Side-chain requirements of a minibinder for a cofactor biosynthesis domain

A glycine-rich loop offers a binder few side chains to grip, while exposed aromatic rings flanked by charges call for nonpolar cover that still accommodates polar groups. The site studied here, on a dinitrogenase iron-molybdenum cofactor biosynthesis domain-containing protein from Anaerolineae, poses both problems. All structures and effects described are computational predictions of the binding interface, not measurements.

Target sequence: MKIAVSSKGAGLGAWMEPNLAKCGFLMIVDKGRDFKAIENKLDEITLAKTAIAEGVDALIAGKIDEPARNLLRQNGIQIYKAQNGSVWELIDQLSEGKLSIMD

Starting 78-residue binder: SKEYRELLEKVLEEKKRLEREIAEAKAAGNEKLYNTYVKGLKQAIQLIKDIQELTEEQAIHLMKYFLRKKKEIREENQ

This is the structural model for those sequences.
Amino acid sequence: MKIAVSSKGAGLGAWMEPNLAKCGFLMIVDKGRDFKAIENKLDEITLAKTAIAEGVDALIAGKIDEPARNLLRQNGIQIYKAQNGSVWELIDQLSEGKLSIMD
Amino acid sequence: SKEYRELLEKVLEEKKRLEREIAEAKAAGNEKLYNTYVKGLKQAIQLIKDIQELTEEQAIHLMKYFLRKKKEIREENQ
């Protein structure tokens, strides 16, 4: 399972950014907790396209505007809601079934 | 702060312990424990880098989380 997380910084210990459009980095984390950090250089829709291209199964954020949210869902990416935490804690919480699906 | 410095000392001690445990697991041919402890060491190194970009409160929280998770892993592998 590969997971994207809206993050302020690059690293498993970085703190999440609830608003995907304002993230510093999109963190892509695999099952073994290897990661890459992709800088937010343009906009939210480009980040959504990046997550799709990376083949993620899930994305964690607190807020995603409708165009990007629709694009992610149309491509089979499950969106989970979170407002606070390190990237590491959030992927653990997702694995433990502790995060709610974003409506 | 005193709490931050005490937690960082414990994280550094945990890093040293993981290094020792990796060597022991390798010598014993225990591939599962070796892989577990190597992952833990990578997490410790990443944590030490990442706390430099956090507020003190966030760093304290993350260090406590790290130490608790490593304690749990050790107890599961006893």

The site comprises the target's A10–W15 loop, a patch around R33 and F35, and a helix carrying W88, E89 and D92. The binder faces it with helices 2 and 3 and their connecting loop. Target residues are identified as such; all others belong to the binder. Each mutant is built on and compared with the current lead, initially the starting design.

The first mutant is T36→V + Q46→D, both in helix 2. T36 has no steady target contact, and Q46 rests against target F35. Predicted binding is essentially unchanged, so neither mutation is kept. V36 makes no lasting contact, the shorter D46 only grazes F35, and L62 gains contact with target S86.

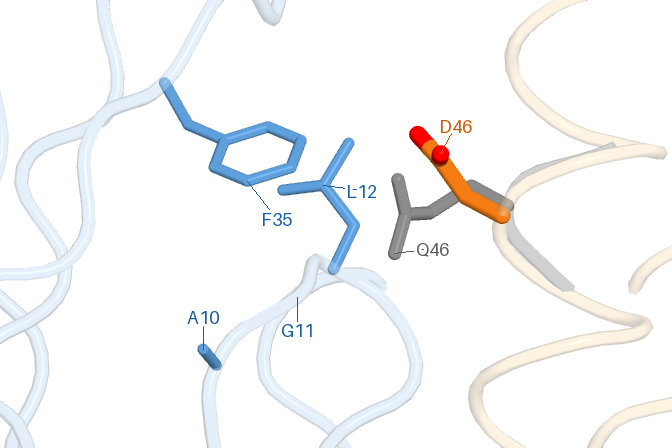
Q46→D near target A10, G11, L12 and F35, with the old side chain gray, the new one orange and target residues blue. Dashes in these pictures mark polar contacts in a single prediction; some don't hold up in repeat predictions, and the text doesn't count them.

In E9→K + Q46→D + I48→E + D50→N, E9 and I48 lack steady target contacts, Q46 touches target F35, and D50 lies against target G11 and G13, hydrogen-bonding to the G13 backbone. Predicted binding is improved, and this mutant becomes the current lead. D46 now hydrogen-bonds to the backbone of target L12 and G13, N50 to that of A10 and G13, and K69 meets target W88. K9 and E48 stay off the interface. Neutralizing position 50 may let D46 approach the loop without a neighboring negative charge, although no mutation is tested alone.

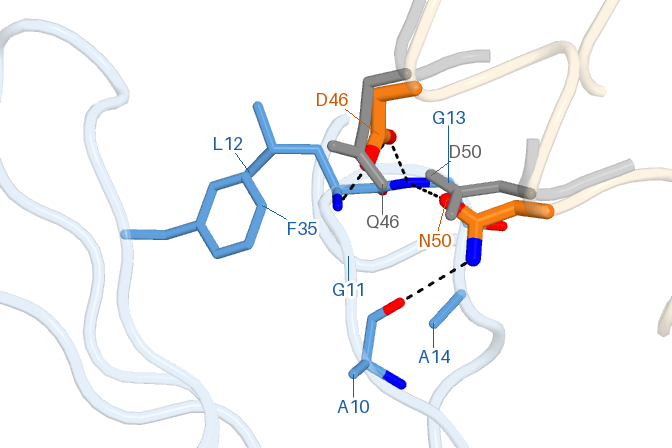
D50→N and Q46→D beside target A10–A14 and F35.

D46→E + L62→P changes the aspartate bonded to the target loop and a helix 3 leucine touching target G13. Predicted binding is sharply reduced, and no reliable complex emerges. Proline probably disrupts the helix, and glutamate may be too long for the backbone hydrogen bonds.

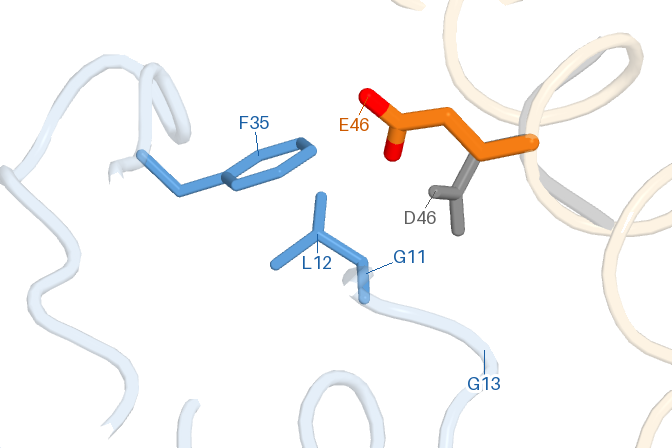
D46→E, overlaid on the current lead's pose, with target G11, L12, G13 and F35.

K39→R + K69→Y replaces two lysines: K39, in helix 2, touches target R33, while K69, in helix 3, lies against target W88 and forms a salt bridge with target E96. The mutant shows greatly reduced predicted binding, with its placement uncertain. Tyrosine cannot form that salt bridge, though the arginine may also contribute.

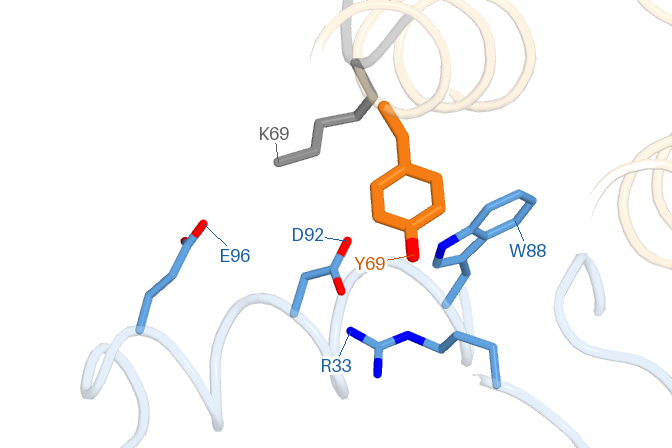
K69→Y with target R33, W88, D92 and E96.

K39→R + L54→A pairs the same change beside target R33 with one at the loop leucine that touches target W15. Predicted binding is much reduced, again without a dependable pose. Alanine would leave more of the tryptophan ring uncovered, a plausible cost.

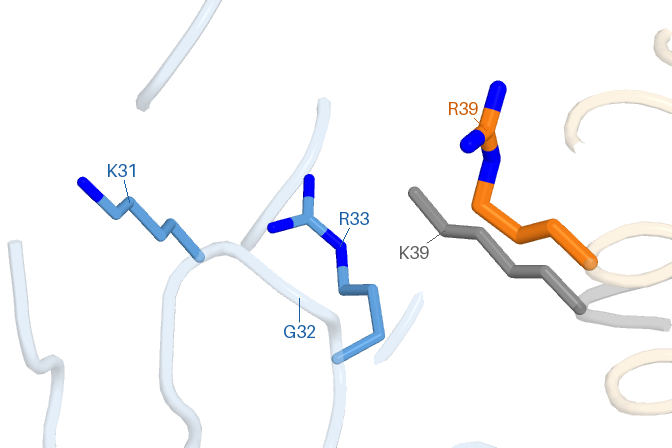
K39→R near target K31, G32 and R33.

D46→N + L54→E + Q58→L + Y65→F alters the loop-binding aspartate, two residues touching target W15, and a helix 3 tyrosine that lies against target W88 and E89 and hydrogen-bonds to target D92. The result is a large reduction in predicted binding and no trustworthy arrangement. Losing the tyrosine hydroxyl and putting a charge beside W15 could both matter.

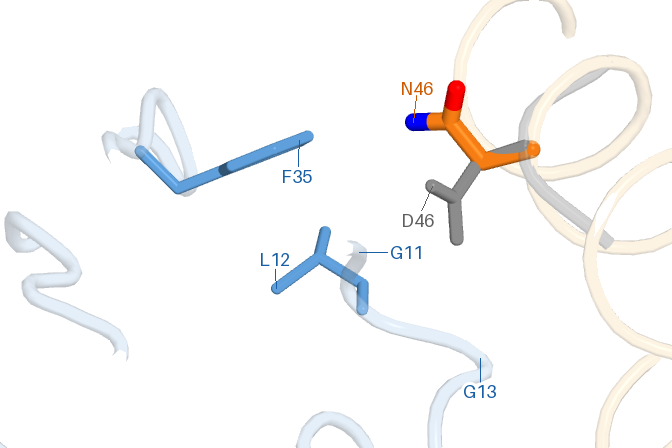
D46→N, overlaid on the current lead's pose, with target G11, L12, G13 and F35.

K39→H + K69→R returns to the lysines contacting target R33 and target W88 and E96, respectively. Predicted binding is reduced. H39 has no steady partner, and R69 keeps the W88 contact but lacks the salt bridge, suggesting that positive charge alone does not reproduce the lysine's fit.

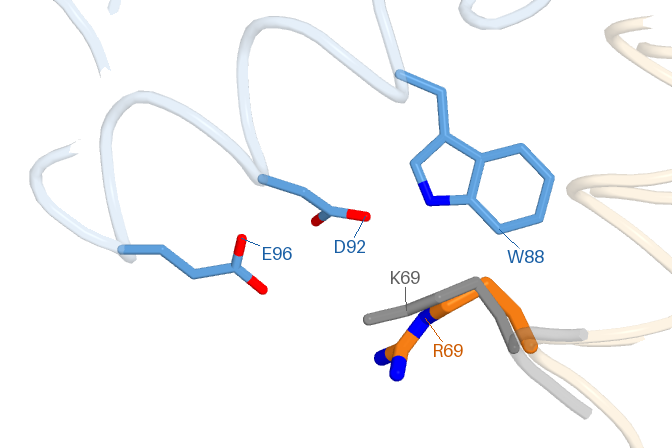
K69→R beside target W88, D92 and E96.

L54→P + L62→K replaces the leucines against target W15 and G13. Here predicted binding is strongly reduced, and the binder cannot be placed with confidence. Proline may reshape the connecting loop, while lysine brings a charge into what is probably a close nonpolar contact.

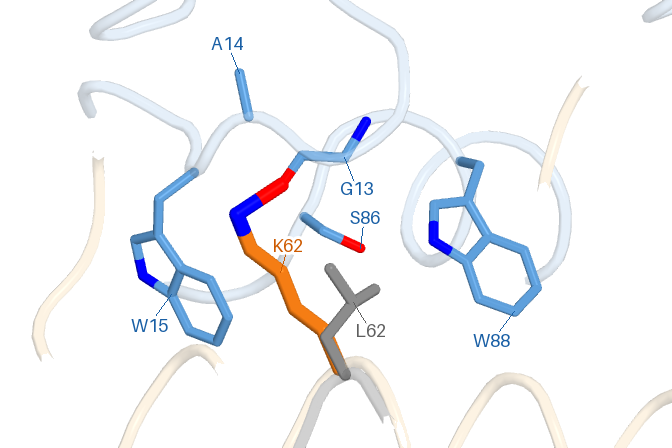
L62→K among target G13, A14, W15, S86 and W88.

K39→R + L54→I again changes the residues touching target R33 and W15. Predicted binding is greatly reduced. Yet I54 still meets W15, R39 hydrogen-bonds to the target G32 backbone, and K69 gains a salt bridge with target D92, so the contacts do not explain the loss. Every mutant containing R39 has fared poorly, but each carries a second mutation.

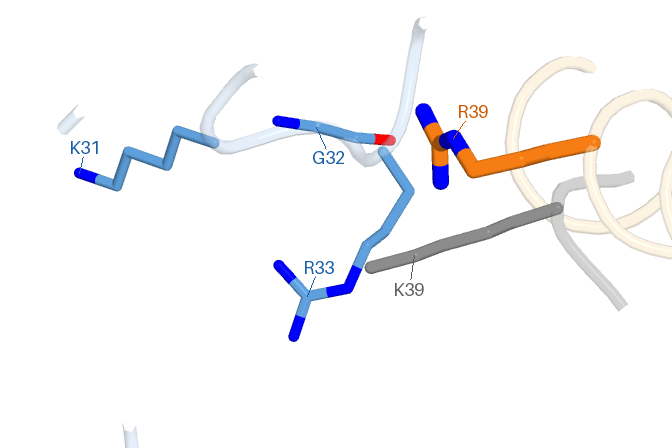
K39→R alongside target K31, G32 and R33.

K39→Y + I73→M changes the lysine against target R33 and a helix 3 isoleucine with no steady target contact. With predicted binding improved, this mutant takes over as the current lead. Y39 spreads across target G32, R33, D34 and F35. K42 forms a salt bridge with target D34, and both K42 and D46 touch F35. M73 stays off the interface, so the broader contact around the tyrosine is the likelier cause.

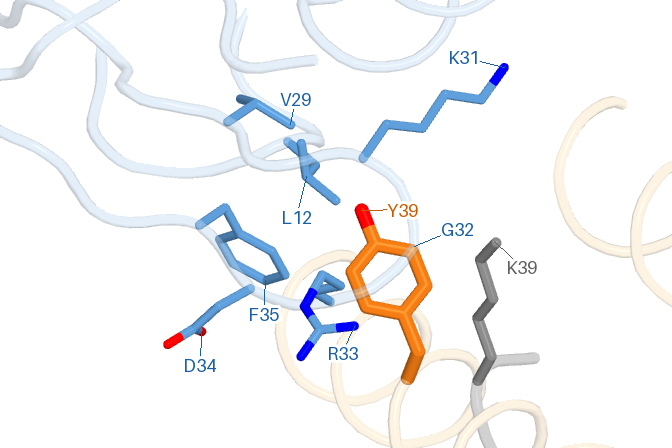
K39→Y with target G32, R33, D34 and F35.

Y39→Q + L47→V exchanges that tyrosine, lying along target G32–F35, and a helix 2 leucine without a steady target contact. Predicted binding is improved, making this the current lead. Q39 hydrogen-bonds to the target G32 backbone, V47 brushes target W88, and H61 gains contact with target W15, while the contacts of K42 with D34 and F35, and of D46 with F35, disappear. A neutral hydrogen-bonding group may suit this spot better than a broad ring, although V47 could share the credit.

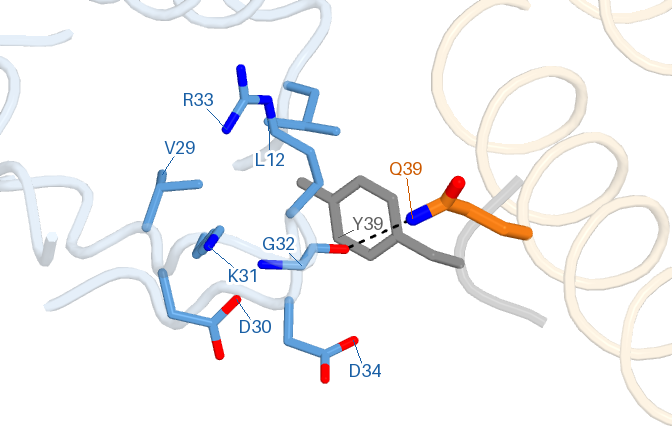
Y39→Q near target K31, G32, R33 and D34.

N50→K + Q58→V replaces the asparagine that hydrogen-bonds to the target A10 backbone and touches G13 and A14, along with the helix 3 glutamine against target W15. Predicted binding is heavily reduced, leaving no credible pose. Lysine may be too long to sit against the loop, and short, branched valine is less suited to a helix.

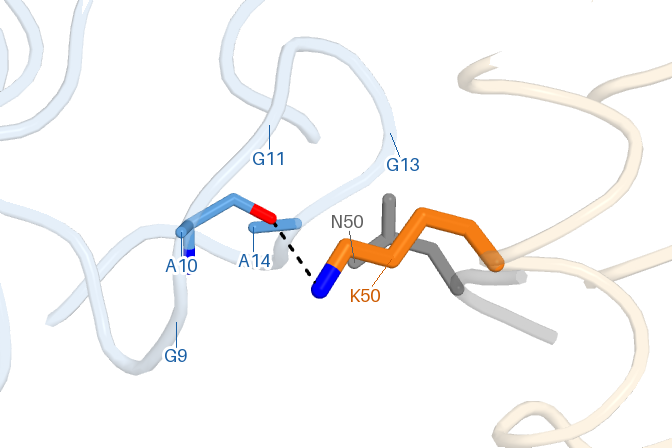
N50→K beside target A10, G11, G13 and A14.

D46→Y + N50→M + Q58→F + Y65→H changes both residues bonded to the target loop, the glutamine on target W15 and the tyrosine bonded to target D92. A large reduction in predicted binding follows, with no well-defined complex. Replacing short polar groups with bulky ones probably forfeits the loop hydrogen bonds, but the individual effects cannot be separated.

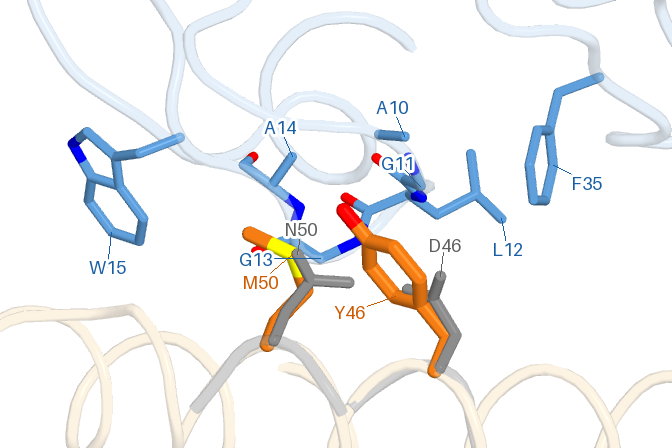
D46→Y and N50→M, overlaid on the current lead's pose, with target A10–W15 and F35.

Q39→M + D46→Y replaces the residues hydrogen-bonded to the backbone of target G32 and of target L12 and G13. Predicted binding is substantially reduced. M39 has no lasting contact, Y46 touches target L12 and F35 without hydrogen-bonding, and K69 loses its salt bridge with target D92. Closer contact of V47 with target W88 and a hydrogen bond from N50 to target G13 apparently do not compensate.

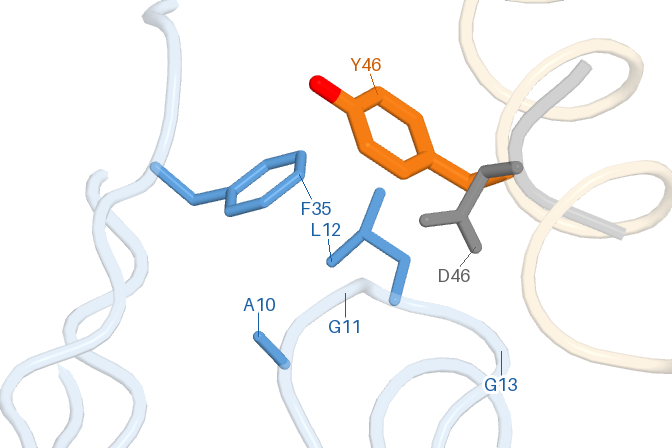
D46→Y with target G11, L12, G13 and F35.

In H61→S + Y65→R, the original histidine in helix 3 touches target W15 and hydrogen-bonds to target E89, and the tyrosine contacts target W88, E89 and D92. Predicted binding is far reduced, and the binding mode is unresolved. Although arginine complements the nearby acids in charge, both rings are lost, and probably their fit against the tryptophans too.

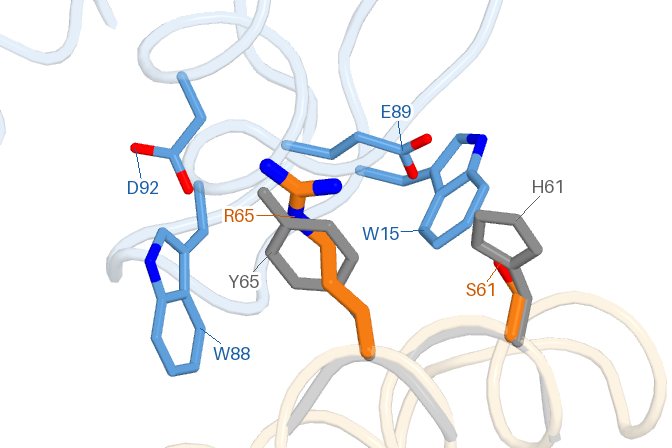
H61→S and Y65→R, overlaid on the current lead's pose, with target W15, W88, E89 and D92.

Q43→A + L62→A shortens a helix 2 glutamine against target W88 and the leucine against target G13. This mutant also has sharply reduced predicted binding and no reliable pose. Alanine favors helices, so lost contact surface is the more likely explanation.

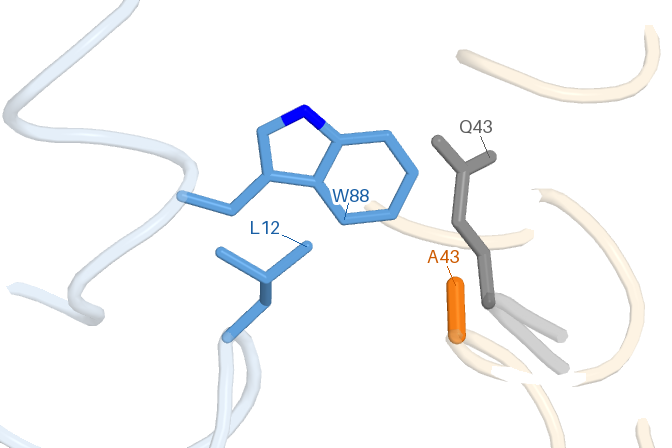
Q43→A near target L12 and W88.

The best design is therefore the Y39→Q + L47→V mutant, whose predicted binding is greatly improved over the start and whose modelled interface is confident. In total it carries E9→K + K39→Q + Q46→D + L47→V + I48→E + D50→N + I73→M.

Final sequence: SKEYRELLKKVLEEKKRLEREIAEAKAAGNEKLYNTYVQGLKQAIDVEKNIQELTEEQAIHLMKYFLRKKKEMREENQ

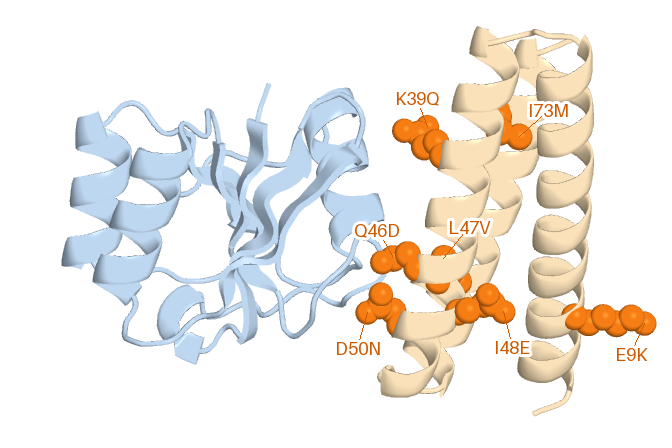
The final complex, with the target pale blue, the binder pale orange and side chains that differ from the start as orange spheres.

The predictions favor polar side chains matched to the target's exposed backbone: D46 and N50 together at the glycine-rich loop, and Q39 at target G32. Around the tryptophans they favor the existing cover, with L54, Q58 and H61 on target W15, and Q43, Y65, F66 and K69 on target W88, although F66 is never varied. Leucine suits position 62, against target G13. The target's acids are met by hydrogen bonds from H61 to E89 and Y65 to D92, and by a salt bridge from K69 to D92.

Because mutations always come in combination, individual assignments remain inferences. With that limit, the predictions argue against longer or bulkier residues at 46 and 50, arginine at 39, proline or charge at 54 and 62, replacing H61, Y65 or K69, and trimming contact residues to alanine.